Tuning a helical minibinder against a Spiroplasma PTS IIA component

A phenylalanine sits on a loop at this binding site, offering an aromatic ring among leucines, charged side chains and exposed backbone. It belongs to the target, the fructose-specific IIA component of a Spiroplasma PTS system, shown here by a sequence that may cover just one domain.

Target sequence: MIDKSIFNINSIIIDTDFSTQEQVFSHLSKYFVKNSYCTNYEEIKVGFFEREKEGSTAFTDGIGIPHSKVNSIIQPGIYVIKNKNGINWDSLDGKETNFFIALAIPNLDSNTLHLKMLSSVARKLVDKEFKKNILNAKTKEEIFELLSLIEII

Starting binder, a 93-residue minibinder: GEEEEEEEEEEEELEDLLEFLEFIIELFEMLPEKLAERMEEVKENGGDDEEKLRKFIRRALSQLRYYIDMFIEEVRRLRRRERRRRRRRRRRR

In silico complex, binder last:
């Protein structure tokens, strides 16, 4: 069961109407600062953009795993957006992204937590039944139940 | 005790690395099919589709490099931990 300080029901928003990557990253950064995962809005937002420059954070089937790893992130956090529209995220499968599992990753001396967080989310997404259920989910509660099975430490 | 706990932690971290490798494989599983589609488009339409294929390949390689670098950094970290463990065993003996 995932730690409530990392992910809880308030970490999910659905039916949003974002049109651009910048709008998504602005919303993510505002959430993580407002909820005390991060102490610097501009730094975490730049971190999301800089990560994309190293290669798209898109996965498959309209799912993205945007993440930021900067010094002002003081605890790990996960935030989920299910957007009404697809947004171009340069995915390998050519699909626009509308389901975002965003990670705020503390910048520690090692990549252990970074790898753990990313692999834990991705491991569920490679499970085809899980992916089907999350993509068909219509409520915050459904999404929360599915994602609560993710183990991070 | 202490050695047993370190061995359990190392086994968990090795399992995490293997799962991360599976993630990389799954992410790129569709690459051969997508490349074949892009190559067919170039064969039929020429120039503009050739540039799209080139960009697609660059994106795929950039994404793969990012994950491989992260994997390699973690492997290096585990090797350093193993070397420290071996030195502690020699000092105790």
């Amino acid at each position: 069961m995932i730690d409530k300080s990392i992910f809880n029901i308030n970490s999910i928003i659905i039916d949003t109407d974002f049109s651009t990557q910048e709008q998504v990253f602005s919303h993510l950064s505002k959430y993580f600062v407002k909820n005390s995962y991060c102490t610097n809005y501009e730094e975490i937002k730049v971190g999301f953009f800089e990560r994309e420059k190293e290669g798209s954070t898109a996965f498959t089937d309209g799912i993205g795993i945007p993440h930021s790893k900067v010094n002002s992130i003081i605890q790990p956090g996960i935030y989920v957006i299910k957007n009404k529209n697809g947004i171009n995220w340069d995915s390998l499968d050519g699909k626009e992204t509308n389901f975002f599992i965003a990670l705020a990753i503390p910048n520690l001396d090692s990549n252990t937590l970074h790898l753990k967080m990313l692999s834990s989310v991705a491991r569920k997404l490679v499970d085809k039944e899980f992916k089907k259920n999350i993509l068909n989910a219509k409520t915050k509660e459904e999404i929360f139940e599915l994602l609560s099975l993710i183990e991070i430490i | 005790g202490e050695e047993e706990e370190e061995e359990e932690e190392e086994e968990e971290e090795l399992e995490d690395l293997l799962e991360f490798l599976e993630f990389i494989i799954e992410l790129f599983e569709m690459l051969p099919e997508k490349l074949a589609e892009r190559m067919e488009e170039v064969k039929e339409n020429g120039g503009d589709d050739e540039e799209k294929l080139r960009k697609f390949i660059r994106r795929a390689l950039s994404q793969l490099r990012y994950y491989i670098d992260m994997f390699i950094e973690e492997v290096r970290r585990l090797r350093r931990r193993e070397r420290r463990r071996r030195r502690r065993r020699r000092r105790r003996r």

All structures here are modelled, and every effect on binding is a prediction, not a measurement. The binder meets the target with two helices. Each mutant is made from the working design, meaning the best so far, and compared with it. Swaps always refer to binder residues.

1. What happens when Glu26Tyr and Glu74Phe are made together? The mutant ranks worse. Glu26, on the first helix, lay against the target's Phe59 and Val126, and Glu74, on the second, against its Thr112 and Leu115. With both rings installed, the model cannot place the binder reliably. Added bulk may be responsible, but neither swap can be blamed alone.

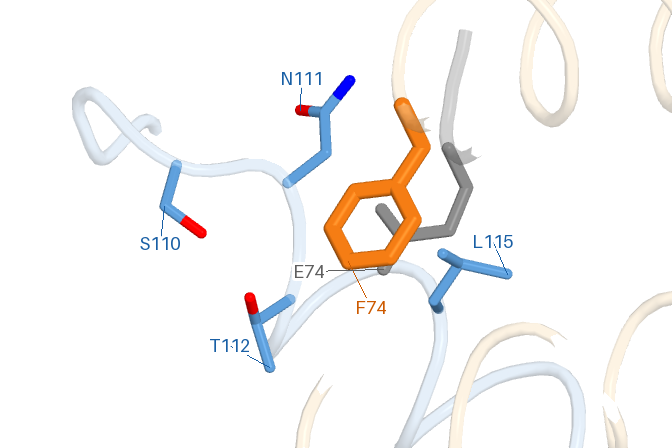
Glu74Phe near the target's Thr112 and Leu115, with the old side chain in gray, the new one in orange and target residues in blue. The close-ups each come from a single predicted structure, whose polar contacts are dashed; the description keeps to bonds found in a majority of the models.

2. How does Tyr67Asp fare? Predicted affinity falls sharply. Tyr67 reached from the second helix to hydrogen bond with the target's Arg51, and the mutant has no dependable docked position. Aspartate might seem a natural partner for arginine, but it is much shorter than tyrosine and probably cannot span the same distance.

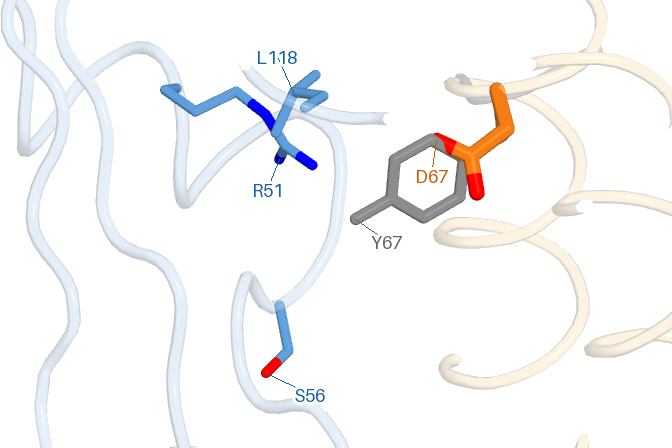
Tyr67Asp with the target's Arg51, Ser56 and Leu118.

3. What does Glu13Asp do on the first helix? The ranking hardly moves. Glu13 only grazed the target's Thr112, and the shorter aspartate makes no lasting contact. In this pose there seems to be little to lose by trimming the side chain, and the starting binder remains the working design.

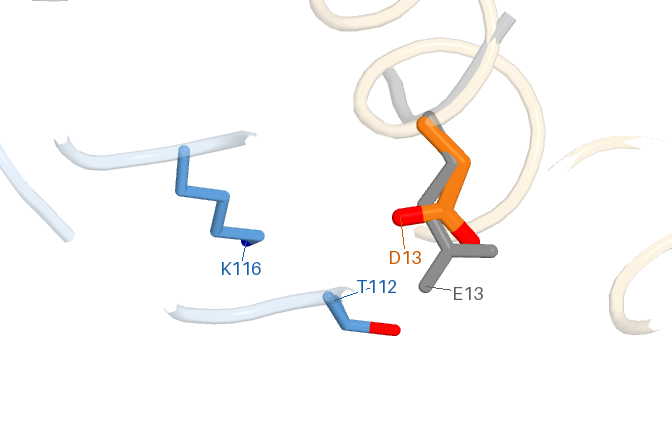
Glu13Asp beside the target's Thr112 and Lys116.

4. What about Phe20Asn combined with Leu27Ile? The modelled interaction gets weaker. On the first helix, Phe20 rested on the target's Leu115 and Leu118, and Leu27 on its Phe59 and Leu92. The mutant's placement is uncertain. A small polar amide is plausibly a poor match for leucines, though isoleucine's different branching could also contribute.

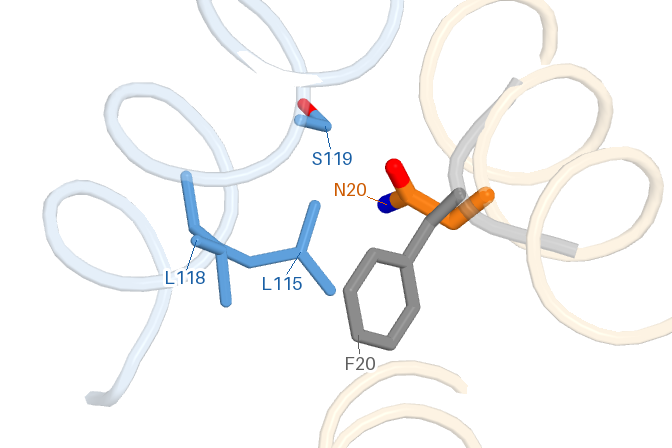
Phe20Asn with the target's Leu115, Leu118 and Ser119, the mutant laid onto the earlier design's pose.

5. What is the effect of Phe20Tyr alone? It is expected to hurt. The ring that lay on the target's Leu115 and Leu118 gains only a hydroxyl, yet no trustworthy complex emerges. The likely reason is that this oily patch has little room or compensation for a polar group, which would also fit the asparagine mutant.

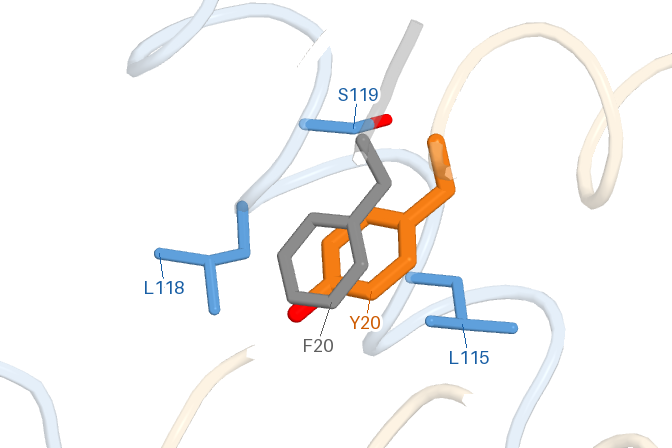
Phe20Tyr near the target's Leu115, Leu118 and Ser119.

6. How do Glu13Phe and Ala60Tyr perform as a pair? Predicted affinity falls. Glu13 brushed the target's Thr112, and Ala60, on the second helix, brushed its Leu92. The model finds no convincing fit with the larger side chains. A light contact need not mean there is space to fill, although the pair does not reveal which ring is at fault.

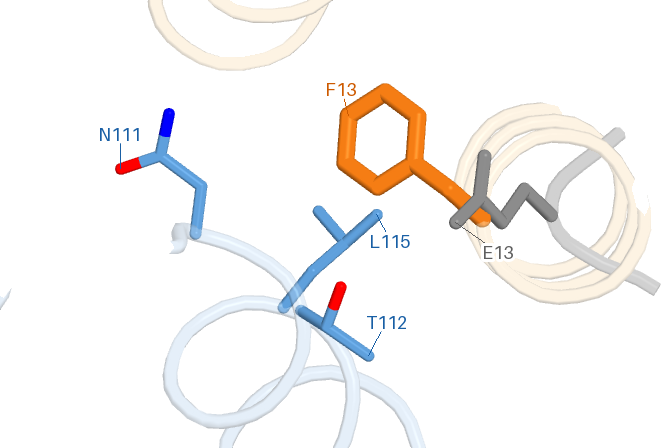
Glu13Phe with the target's Asn111, Thr112 and Leu115.

7. Does Lys43Arg change anything? The mutant ranks about level with the working design. Neither side chain holds a contact with the target from this first-helix position, and the positive charge is conserved. Elsewhere, hydrogen bonds from the binder's Lys34 to the target's Asp93 backbone and from the binder's Glu73 to the target's Asn111 disappear, at no evident cost.

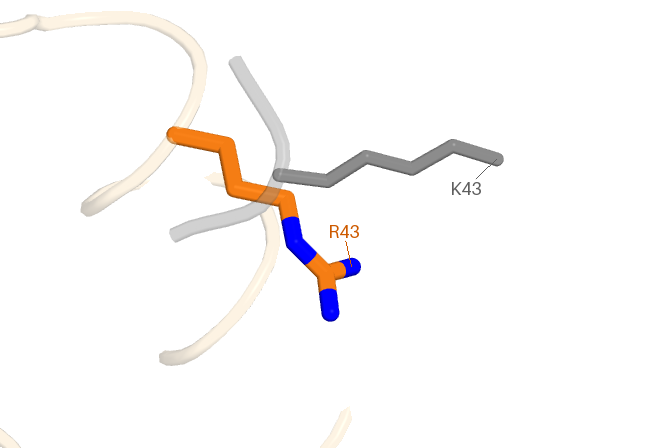
Lys43Arg, with the old binder laid onto the new pose and no target residue close enough to draw.

8. What follows from Glu74Pro? Predicted affinity is essentially unchanged. Glu74 lay against the target's Thr112 and Leu115, and proline keeps the Leu115 contact. This suggests that the carboxylate contributes little here. Proline usually disrupts helices, so its tolerance is surprising, and the swap is not kept.

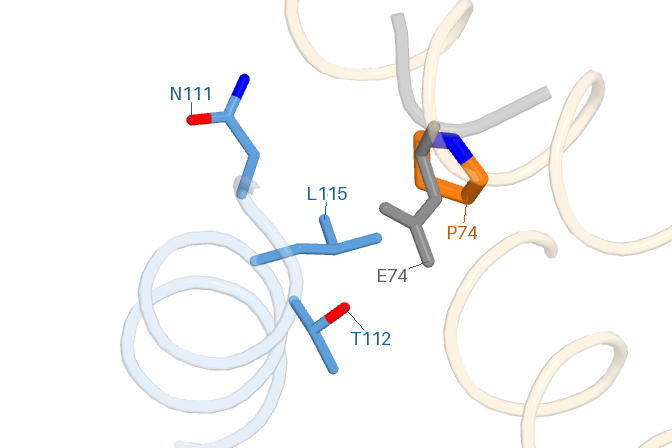
Glu74Pro beside the target's Asn111, Thr112 and Leu115.

9. Where does Tyr67Phe leave the design? It ranks worse. Phenylalanine lacks the hydroxyl that tyrosine offered to the target's Arg51, and the binder's position becomes doubtful. The loss is smaller than with aspartate, so a reasonable inference is that both the ring and its polar tip are useful.

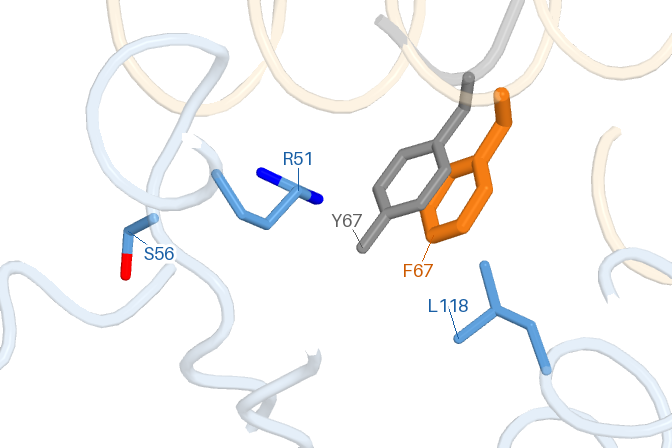
Tyr67Phe with the target's Arg51, Ser56 and Leu118.

10. What do Asp16Asn and Lys34Ala do together? The modelled interaction gets stronger, and this mutant becomes the working design. On the first helix, Asp16 had a salt bridge with the target's Lys116, and Lys34 hydrogen bonded to its Asp93 backbone. Asn16 now only skims the target's Lys116, Ser119 and Arg123, while Ala34 skims its Leu92. Other binder residues rearrange: Glu26 pairs with the target's Lys131, Met30 meets its Leu92 and Gln63 settles against its Ser56, while Phe20, Glu26 and Phe28 each give up some packing. The gain may come from this resettling, and neither swap can be credited separately.

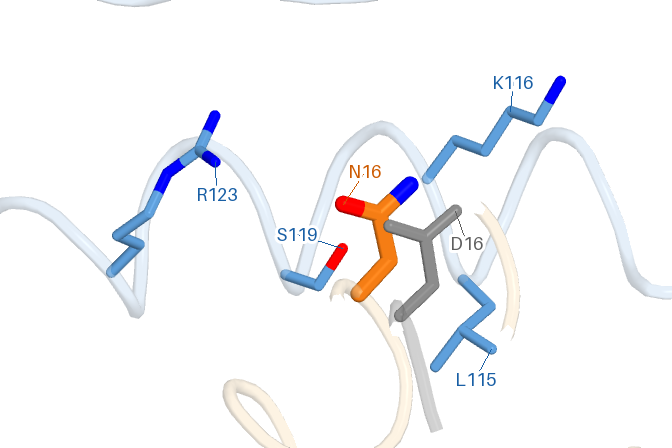
Asp16Asn near the target's Leu115, Lys116, Ser119 and Arg123.

11. What comes of Arg38Phe on the first helix? Predicted affinity rises, and the swap is carried forward. Arg38 lightly touched the target's Ser91 and Gly94, and Phe38 is just as tentative against its Asp93 and Gly94, so local contacts explain little. The pose shifts, however. The binder's Glu19 forms a salt bridge with the target's Lys116, and its Phe23 trades the target's Ile65 for Arg123. Its Glu26 leaves the target's Phe59 and Lys131 to pair with Arg123. A better match between binder acids and target bases may account for the improvement.

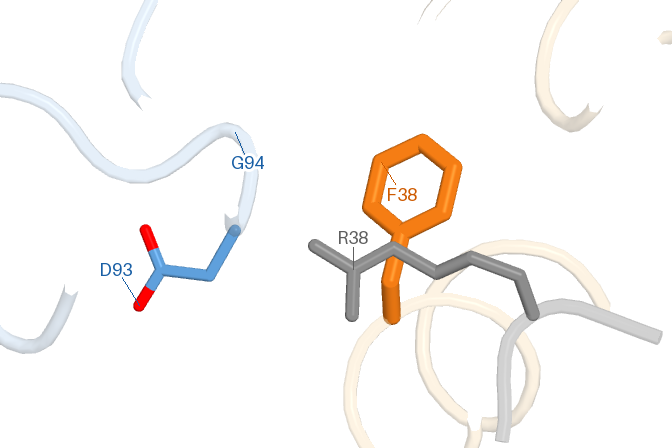
Arg38Phe with the target's Asp93 and Gly94, the old binder laid onto the new pose.

12. How does the design respond to Leu27Val? Its ranking stays about the same, and leucine is retained. Leu27 lay on the target's Phe59, which the shorter valine no longer steadily reaches. The binder's Leu31 also leaves the target's Leu92, and its Tyr67 loses the bond to the target's Arg51. The contacts do not explain why these losses cost so little, and they caution against treating that bond as indispensable.

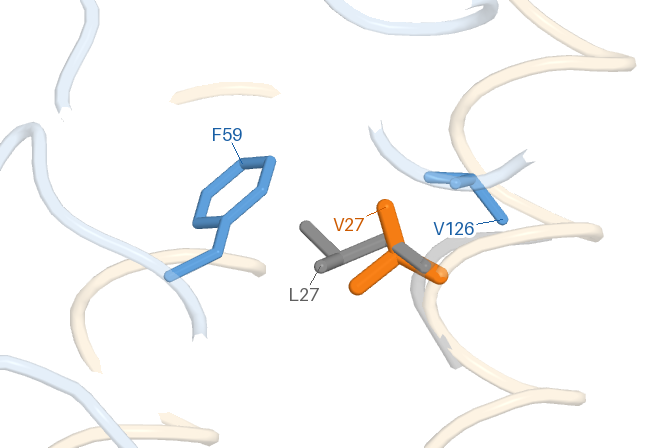
Leu27Val beside the target's Phe59 and Val126.

13. What does Arg59Tyr do on the second helix? The modelled interaction gets much weaker. The binder's Arg59 formed a salt bridge with the target's Asp90, hydrogen bonded to its Ser91 backbone and lay along its Leu92. Tyrosine keeps the Leu92 contact and bonds to the target's Ala58 backbone instead. New contacts appear elsewhere, but the binder's Phe23, Glu26 and Leu31 lose packing on the target's Phe59, Val126 and Leu92, respectively. Arginine's charge and reach probably anchor this acidic loop in a way a neutral ring cannot.

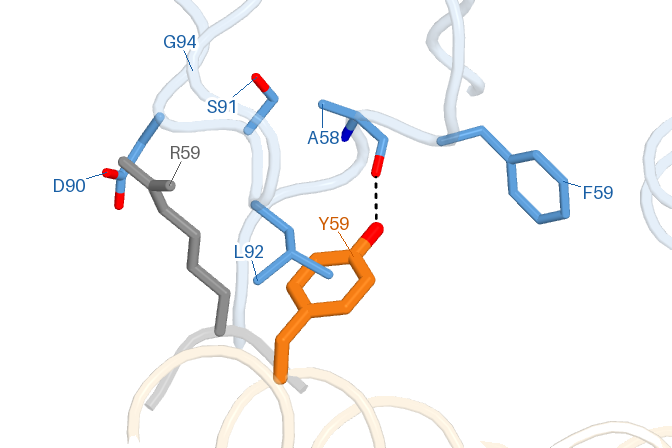
Arg59Tyr among the target's Ala58, Phe59, Asp90, Ser91 and Leu92.

14. What does Glu13Asp do in the present working design? Here it is expected to help, and it is kept. Glu13 grazed the target's Ser110 and Thr112, whereas Asp13 sits against Thr112 and hydrogen bonds to it. The binder's Asn16 also bonds to that threonine and meets the target's Lys116, and its Leu17 reaches the target's Leu115, though its Arg59 loses some packing on the target's Asp90. The same swap was neutral in mutant 3, so the intervening swaps and shifted pose seem to have brought the short acid within bonding range.

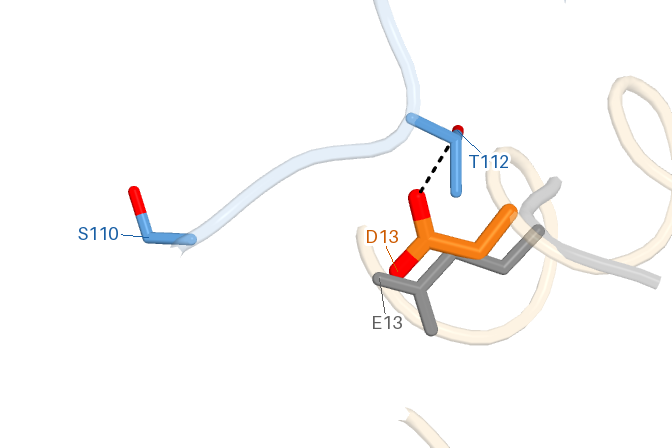
Glu13Asp with the target's Ser110 and Thr112.

15. How does Gln63Met compare? Predicted affinity holds roughly steady, and glutamine stays. From the second helix, Gln63 hydrogen bonded to the target's Ser56 and Ala58 backbone and lay on its Phe59. Methionine keeps only the Phe59 contact. Elsewhere, the binder's Arg81 gains a bond to the target's Ser110 backbone, and its Glu19 loses packing on the target's Arg123. Burying a nonpolar side chain may offset the lost amide bonds.

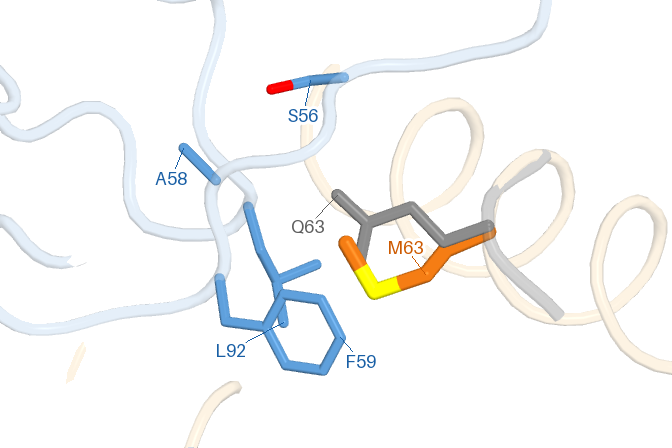
Gln63Met near the target's Ser56, Ala58, Phe59 and Leu92.

16. What is the result of Ala34Leu? The mutant ranks worse. Ala34 only just reached the target's Thr60, while leucine presses on both Thr60 and Leu92. The binder's Phe38, a helical turn away, loses its contact with the target's Asp93. The extra bulk may prop this end of the helix away from the loop, so added contact need not mean a better fit.

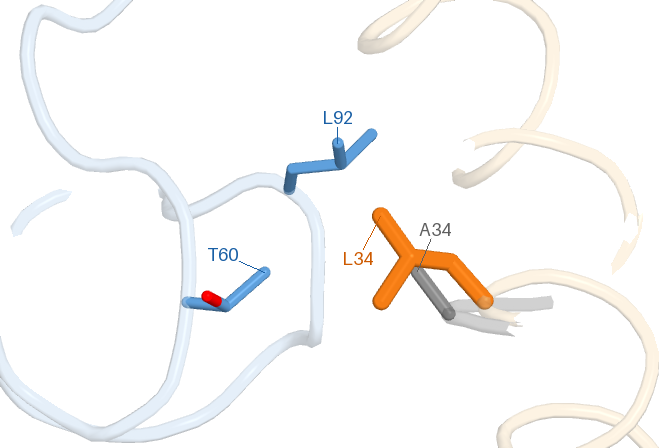
Ala34Leu with the target's Thr60 and Leu92.

17. What happens with Ser62Arg and Met70Glu, both on the second helix? The modelled interaction is about as strong as before, and neither swap is adopted. Ser62 hydrogen bonded to the target's Glu54 backbone, and arginine bonds to its Lys53 backbone instead. Met70 nestled against the target's His114, Leu115 and Leu118, while glutamate merely brushes its Lys69, His114 and Leu115. Both swaps may be mild, or one may mask the other.

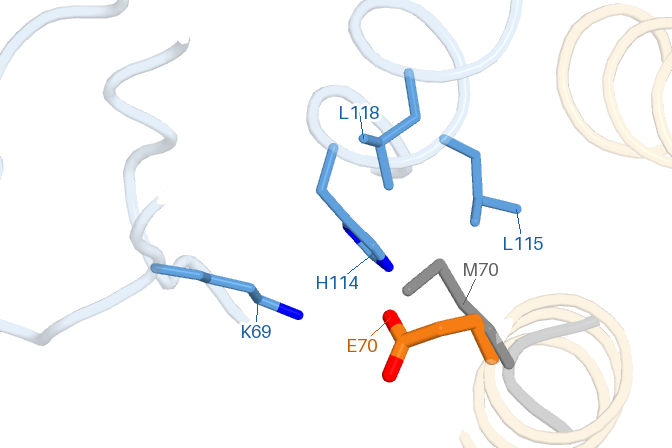
Met70Glu beside the target's Lys69, His114, Leu115 and Leu118.

18. Does Leu21Ala make a difference? The ranking is much the same, so the working design stands. Neither leucine nor alanine keeps contact with the target from this first-helix position, which probably explains the indifference.

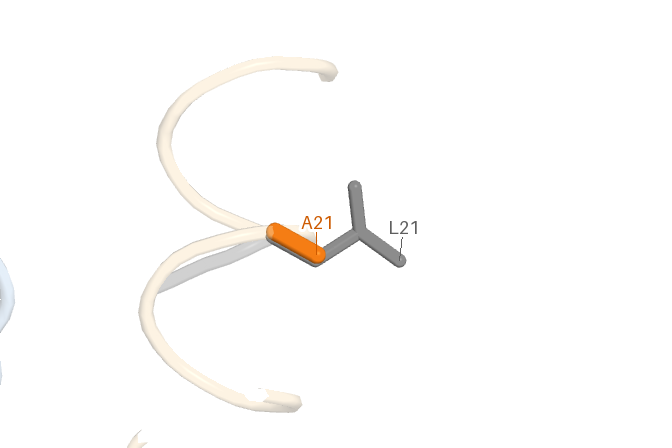
Leu21Ala, with no target residue near enough to draw.

The best design overall is mutant 14, carrying Glu13Asp, Asp16Asn, Lys34Ala and Arg38Phe. It ranks far better than the starting binder, and its interface is modelled with confidence.

Final binder: GEEEEEEEEEEEDLENLLEFLEFIIELFEMLPEALAEFMEEVKENGGDDEEKLRKFIRRALSQLRYYIDMFIEEVRRLRRRERRRRRRRRRRR

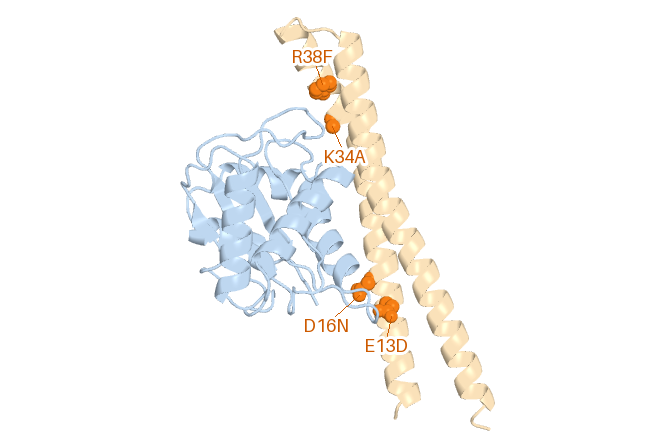
The whole final complex, with the target in pale blue, the binder in pale orange and side chains that differ from the start as orange spheres.

For this target, the predictions favor a nonpolar center with well-placed polar groups around it. The binder's Phe20 covers the target's Leu115 and Leu118, and its Phe23 lies on the target's Phe59 and Ala122. The clearest polar preferences are Arg59, facing the target's Asp90 loop, and Tyr67, facing its Arg51. Binder acids at 19, 22 and 26 complement the target's Lys116 and Arg123, while short polar side chains at 13 and 16 suit its Thr112 in the final pose. That pose comes with alanine at binder position 34 and phenylalanine at 38.

Binder positions 21, 43, 63 and 74, and valine at 27, appear forgiving for the swaps tried. The predictions argue against a polar group at 20, tyrosine at 59, loss of tyrosine at 67 and leucine at 34. They also discourage adding aromatic rings at 26 and 74 or at 13 and 60, though those were tested only in pairs.